The target was a DUF2487 domain-containing protein: MKWTAKDVDMYQQAKEYVDTALVPCVPIGITNMKAFAEMSEHTLFIANEVERQFKGRVMLFPPLTYFVQEQIQARVYEWINMLKQAGFQHICFLTSHADIADESFVYVPALPLEHADGAYKQKVMRQQVEQVMDALVAKWTLKN

The starting design was a 73-residue minibinder: MSRMARIALDHLREIAERKGKEFKVREVRIEPNSPFGPDYPLVRVKLEDAELFVADLKTEEEARELKRILEAL

Predicted complex (target, then binder):
């Protein structure tokens, strides 16, 4: 499910099914803007593919957008608190910027694949989509 | 069983458990047009005292596989 008025109407009728929030984290840097734009494109591509795999369970939120100088930890905690209050049982942040040692984050590095073979690019993208899917499945199999 | 069908089956069982409903399948129906998006099937599962659905499946083949599994329970 995506962040649109139509999908939100459906989510409200299916809250017990749509129990997972996926939040892309996208950086803005004023130095090397092209590299940060590539990171954001990559993060959003992987997020959209993961949502497509789990349409009836995962809500893909608008990205948490930040300047690279920001410390986002307090914003991340606020997002977690608010999403839990809305009824989401599982919250996953997706980033290409940094490997954060937090169980709510999944790191999918934007690899320099610009000149790589097209079949190799697709293989890497599938592997990263599988990595995020595995992280979600792990959250879903943990009983609290 | 495919990975996606297993995930969908486990999700249906969890929803039934949260509702306090016995997972006793009476009817399974595939709707080719999912309200969650175009070209994705919806699998409706009628239990004895509830009706559930799943739309996590991308293809009709995965939906037919889940239907066969549910009907064999």
């Amino acid at each position: 499910m995506k962040w649109t008025a139509k999908d939100v109407d459906m989510y409200q009728q299916a809250k017990e099914y749509v129990d997972t929030a996926l939040v892309p984290c996208v950086p803005i840097g004023i130095t090397n803007m092209k590299a940060f734009a590539e990171m954001s494109e990559h993060t959003l591509f992987i997020a959209n593919e993961v949502e497509r795999q789990f349409k009836g369970r995962v809500m893909l939120f608008p990205p948490l957008t930040y300047f690279v100088q920001e410390q986002i930890q307090a914003r991340v905690y606020e997002w977690i608190n608010m999403l839990k209050q809305a009824g989401f049982q599982h919250i996953c942040f997706l980033t290409s910027h940094a490997d954060i040692a937090d169980e709510s984050f999944v790191y999918v590095p934007a690899l320099p694949l610009e000149h790589a073979d097209g079949a190799y690019k697709q293989k890497v993208m599938r592997q990263q989509v599988e990595q995020v899917m595995d992280a979600l499945v792990a959250k879903w199999t943990l009983k609290n | 069983m495919s990975r996606m069908a297993r995930i969908a089956l486990d999700h249906l069982r969890e929803i039934a458990e949260r509702k306090g409903k016995e997972f006793k399948v009476r009817e399974v129906r595939i709707e080719p047009n999912s309200p969650f998006g175009p070209d994705y099937p919806l699998v409706r599962v009628k239990l004895e005292d509830a009706e559930l659905f799943v739309a996590d499946l991308k293809t009709e083949e995965e939906a037919r596989e889940l239907k066969r599994i549910l009907e064999a329970l």

The binder's first helix lay across a hydrophobic patch formed by target F54, V137 and W140 and reached target Y17, with salt bridges at either end. A binder strand also met Y17, while binder loops covered the target stretch from R52 to R57. All structures and binding outcomes here were computed, and none was measured.

## Design 1: I7→T

Binder I7, in the first helix, rested against target F54, V137 and W140. Upon I7→T, the complex was predicted to form about as readily, and the starting design remained the current lead. The smaller threonine kept only W140, but binder R3 now touched V137 and binder D56 touched F54, perhaps compensating.

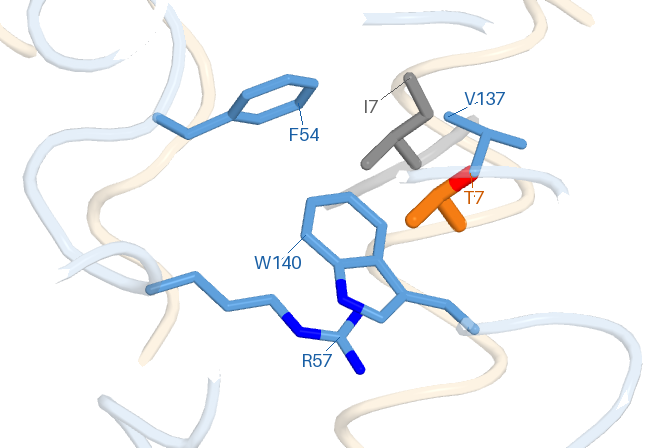
I7→T, with the old side chain in gray, the new one in orange, and target F54, R57, V137 and W140 in blue. Only one of the repeated predictions is pictured each time, with dashes for its possible hydrogen bonds; some don't hold up in repeat predictions, and the text doesn't count them.

## Design 2: E14→M/I15→Q

Further along the helix, binder E14 formed a salt bridge with target R57, and binder I15 leaned on target Y17. Variant E14→M/I15→Q was predicted to be affinity-lowering. It had no reliable modelled placement, so the lost charge and the more polar neighbour for Y17 were only possible explanations.

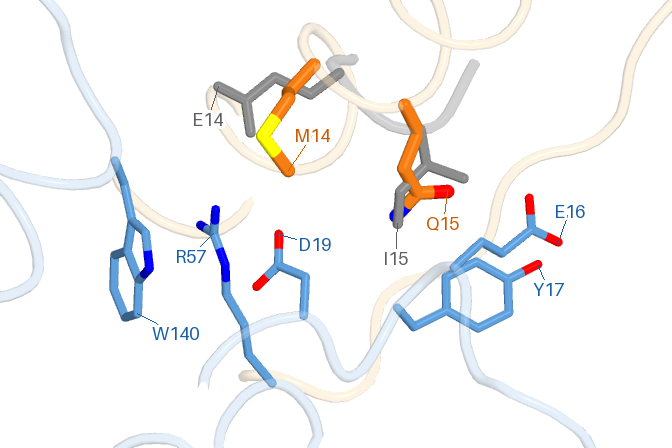
E14→M/I15→Q with target E16, Y17, D19 and R57.

## Design 3: I7→D/E14→M/I15→T

Binder I7, E14 and I15 met the target's hydrophobic patch, R57 and Y17, respectively. Applied to the current lead, I7→D/E14→M/I15→T strongly disfavored predicted binding. No dependable pose emerged. Burying aspartate's charge against hydrophobic side chains is usually costly, although its share could not be separated from the rest.

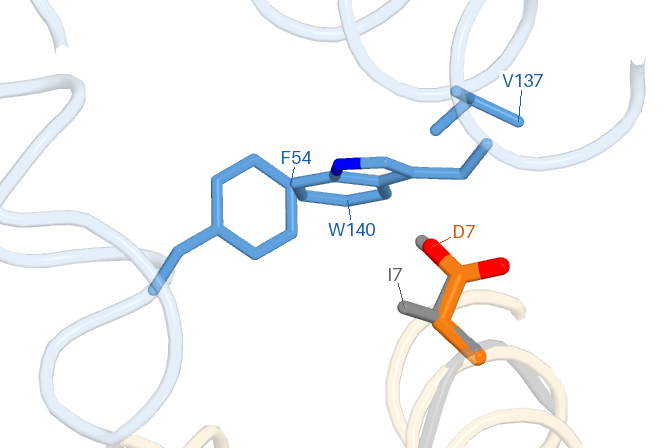
I7→D laid onto the earlier design's pose, with target F54, V137 and W140.

## Design 4: I15→L

Binder I15 sat against the ring of target Y17. Upon I15→L, the modelled complex formed about as readily, and the current lead stayed. Leucine kept the contact, suggesting that Y17 accepted a similarly sized hydrophobic partner with different branching.

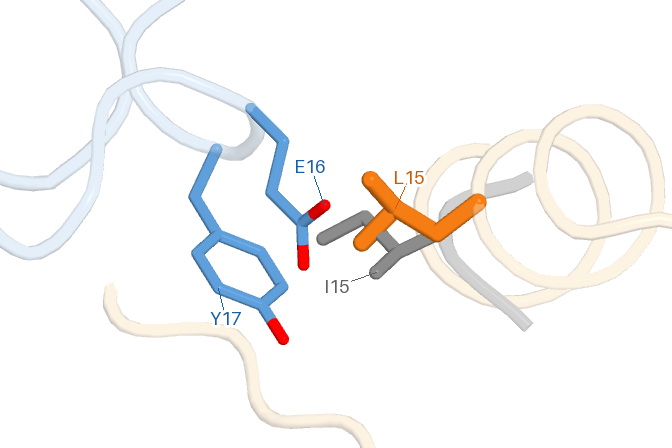
I15→L with target E16 and Y17.

## Design 5: R3→K

Near the start of the helix, binder R3 paired with target E130 and D134. Variant R3→K was predicted to be affinity-preserving and was not carried forward. The pose shifted, and lysine bridged only to D134. A positive charge near these acids may have been enough, even without arginine's broader tip.

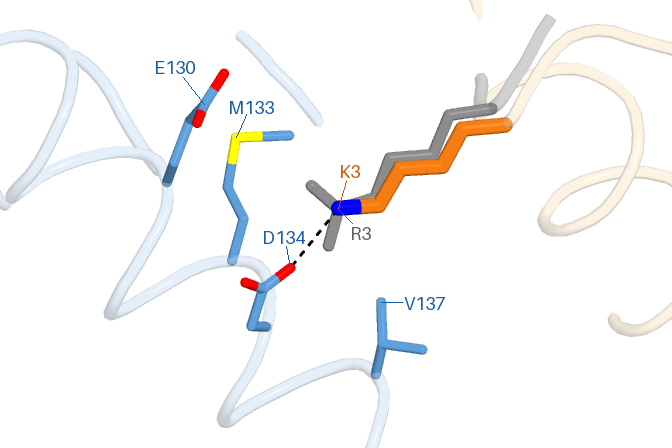
R3→K with target E130, M133, D134 and V137.

## Design 6: R18→L/F36→Y/Y40→Q

Binder R18 formed a salt bridge with target D19. In a binder loop, F36 touched target M1 and G56, and Y40 touched target R52 and K55. Applied to the current lead, R18→L/F36→Y/Y40→Q was computed to be binding-neutral and was not kept.

Leucine made no lasting contact and glutamine retained only K55, while the new tyrosine added target M10. Gains and losses may have cancelled.

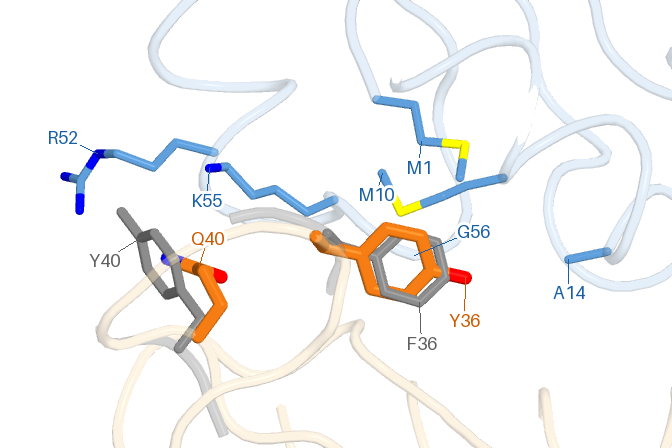
F36→Y/Y40→Q with target M1, M10, R52, K55 and G56.

## Design 7: H11→R/Y40→I

Binder H11, in mid-helix, nestled against target Y17 and R57 and hydrogen-bonded to the Y17 backbone. Binder Y40 lay on target R52 and K55. Upon H11→R/Y40→I, the complex was predicted to form less readily. Its geometry was uncertain. The new arginine might have repelled R57, or the loop might have needed a polar or longer side chain.

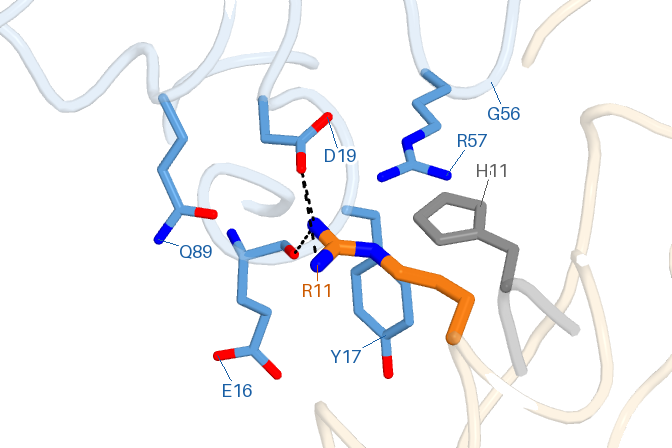
H11→R with target Y17, D19, G56 and R57.

## Design 8: R3→H/I15→N

Binder R3 paired with target E130 and D134, while binder I15 covered target Y17. Variant R3→H/I15→N was computed to be affinity-lowering and could not be placed with confidence. Histidine is mostly uncharged at neutral pH and asparagine is polar, so each gave up a property that the tolerated lysine and leucine had preserved. Either could have mattered.

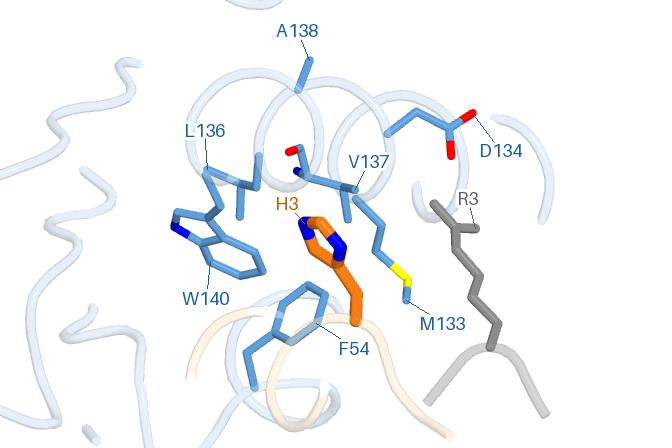
R3→H laid onto the earlier design's pose, with target M133, D134 and V137.

## Design 9: H11→E/F36→Y

Binder H11 contacted target Y17 and R57, and binder F36 contacted target M1 and G56. Applied to the current lead, H11→E/F36→Y strongly disfavored predicted binding, leaving no trustworthy pose. Since F36→Y had appeared in a neutral combination, suspicion fell on glutamate, which lacks histidine's ring and might have brought a negative charge too near target D19.

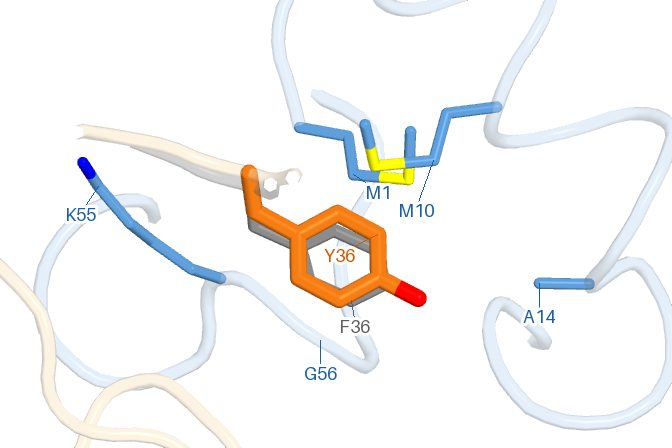
F36→Y laid onto the earlier design's pose, with target M1, M10, A14, K55 and G56.

## Design 10: I7→L/H11→S/L52→A

Binder I7 occupied the hydrophobic patch, H11 met target Y17 and R57, and L52, on the binder's third strand, grazed Y17. Upon I7→L/H11→S/L52→A, the complex was expected to form less readily. The pose was too uncertain to explain why, though serine and alanine both removed bulk that may have supported the interface or the fold.

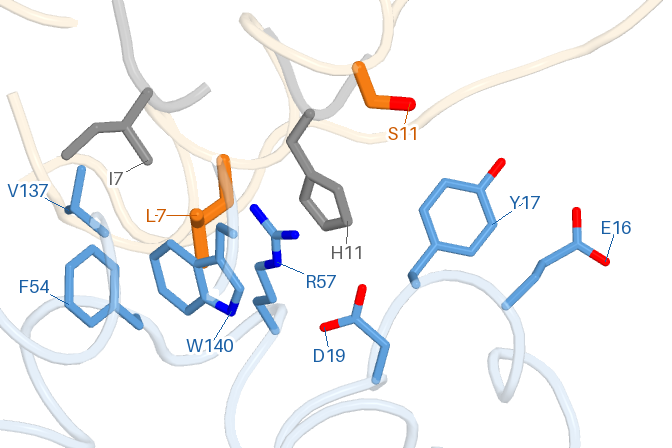
I7→L/H11→S laid onto the earlier design's pose, with target Y17, F54, R57, V137 and W140.

## Design 11: A55→S/D56→F

In the loop after that strand, binder A55 brushed target G56, and binder D56 hydrogen-bonded to the backbone of target R57. Variant A55→S/D56→F was predicted to be strongly affinity-enhancing and became the current lead.

Serine hydrogen-bonded to the backbone of target K55, and phenylalanine settled against target F54 and R57. Elsewhere, binder E17 gained a salt bridge with target K143. The loop probably benefited from burying an aromatic ring while still gripping the target backbone, though neither substitution was tried alone.

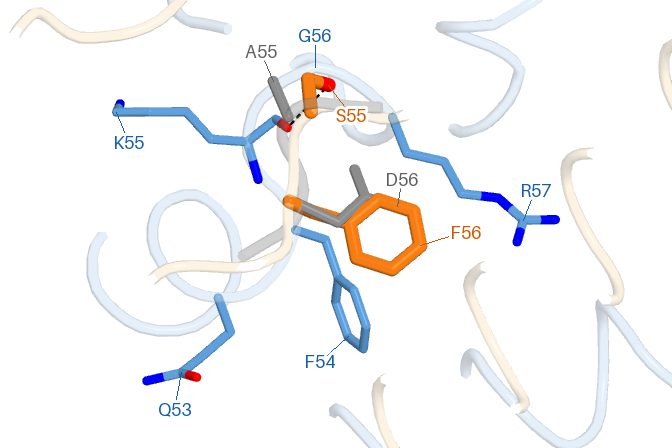
A55→S/D56→F with target Q53, F54, K55, G56 and R57.

## Design 12: F36→N

In the new lead, binder F36 lay against target M1, A14 and G56. Applied to this design, F36→N strongly disfavored predicted binding. Asparagine touched only target K55, and the hydrogen bond from binder K58 to target Q53 disappeared, as did the salt bridge to target K143. A small amide apparently could not replace a ring on this largely nonpolar surface.

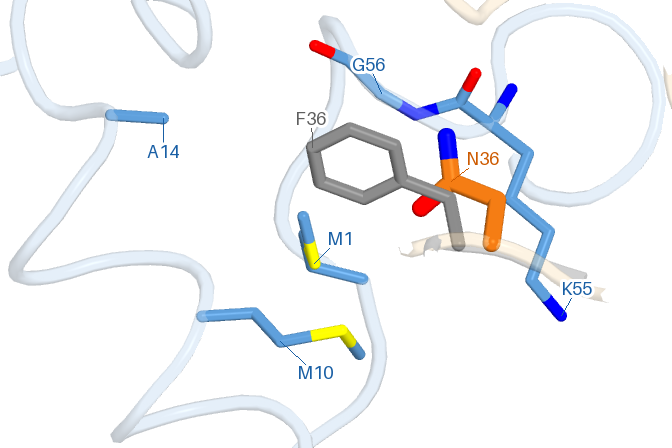
F36→N with target M1, M10, A14, K55 and G56.

## Design 13: I15→V/F56→I

Binder I15 touched target Y17, and binder F56 spanned target F54 and R57. Upon I15→V/F56→I, the modelled complex formed less readily. Valine kept Y17 and added target E16, whereas isoleucine lost R57, and the salt bridge to target K143 also went. Losing a flat ring against arginine seemed the likelier cause, although it was not isolated.

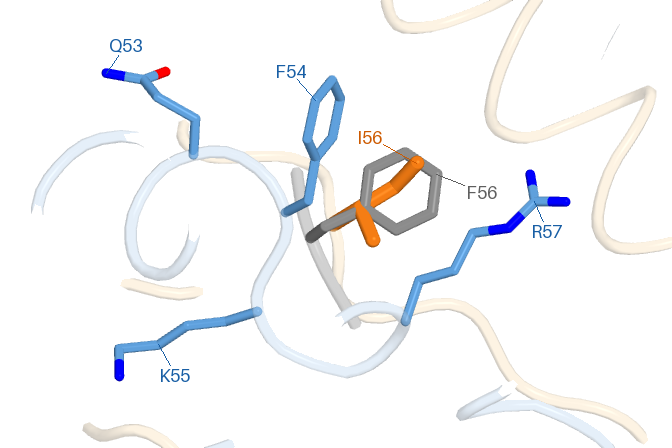
F56→I with target Q53, F54, K55 and R57.

## Design 14: F36→Y

Binder F36 still rested on target M1, A14 and G56. Variant F36→Y was predicted to be affinity-enhancing and joined A55→S/D56→F in the current lead. Tyrosine kept M1 and G56, gave up A14, and reached target M10 and K55. It probably helped by extending the side chain while preserving the ring, a benefit that other substitutions or the older loop may have masked in designs 6 and 9.

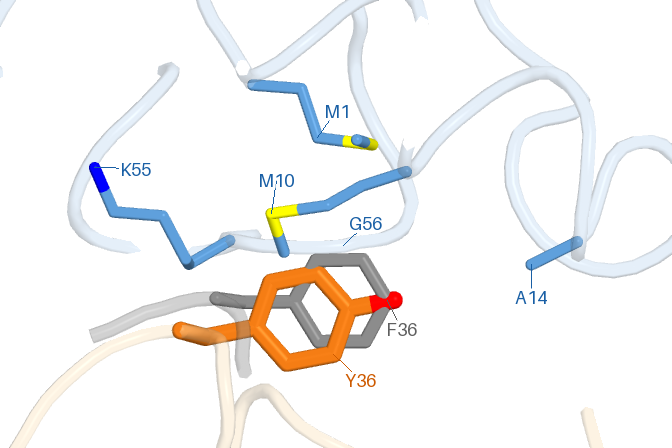
F36→Y with target M1, M10, A14, K55 and G56.

## Design 15: I15→V/E51→D/F53→Y

These binder positions surrounded target Y17. I15 touched it from the helix, while on the third strand E51 skimmed it and F53 lay against it and made a backbone hydrogen bond. Applied to the current lead, I15→V/E51→D/F53→Y favored predicted binding, and all three were carried forward.

The strand's contacts were unchanged. Valine added target E16, binder R18 pressed against target D19 despite nearing the positive target R57, and binder K19 reached Y17. The helix may have seated more closely, but similar contacts had appeared in design 13, so they did not fully explain the gain.

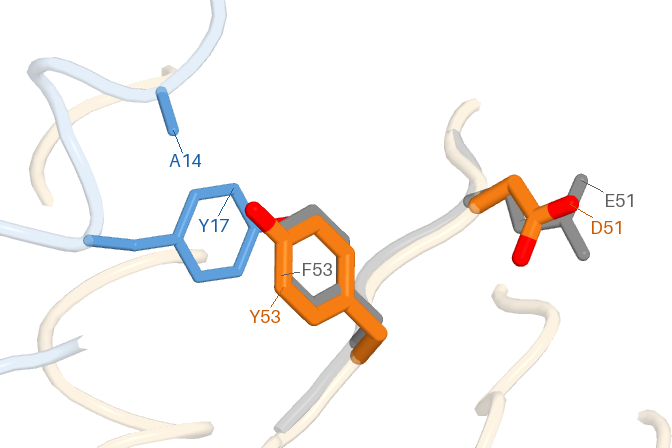
E51→D/F53→Y with target A14 and Y17.

## Design 16: L52→M

Binder L52 made only glancing contact with target Y17. Upon L52→M, the complex was predicted to form far less readily. Methionine touched target Q13 and the binder shifted, gaining some contacts but losing the salt bridge from binder E14 to target R57. Leucine's role may have been to keep the strand and helix aligned.

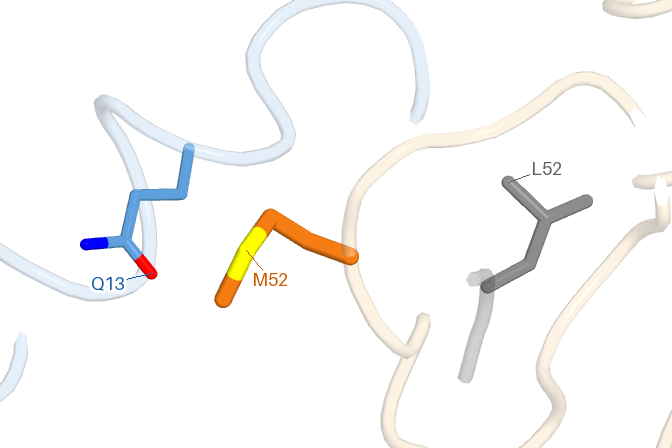
L52→M with target Q13, the old binder laid onto the new pose.

## The best design and what the target favors

Design 15 was the best overall, with a confidently modelled interface and far better predicted binding than the start. It carried I15→V/F36→Y/E51→D/F53→Y/A55→S/D56→F.

Its sequence was: MSRMARIALDHLREVAERKGKEFKVREVRIEPNSPYGPDYPLVRVKLEDADLYVSFLKTEEEARELKRILEAL

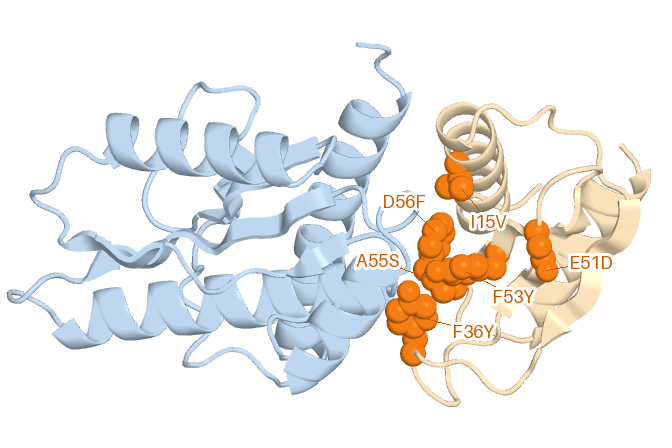
The final complex, with the target in pale blue, the binder in pale orange, and side chains that differ from the start as orange spheres.

The predictions favored aromatic rings in the binder's loops: tyrosine at 36 against target M1, M10, K55 and G56, and phenylalanine at 56 against target F54 and R57, paired with a serine at 55 that bonded to the target backbone. Around target Y17, they favored histidine at binder position 11, an aliphatic residue at 15 and a ring at 53, with leucine kept at 52.

Binder M4 and I7 covered the hydrophobic patch, though threonine was tolerated at 7. Complementary charges completed the interface, with binder R3 facing target E130 and D134, binder E14 facing target R57, and the apparently less essential binder R18 facing target D19.

The clearest substitutions to avoid were F36→N and L52→M, each predicted to be very costly alone. The predictions also disfavored designs that replaced binder H11, removed the charge at 3 or 14, put an acid at 7, made 15 polar or took the ring from 56, although those changes were seen only in combinations.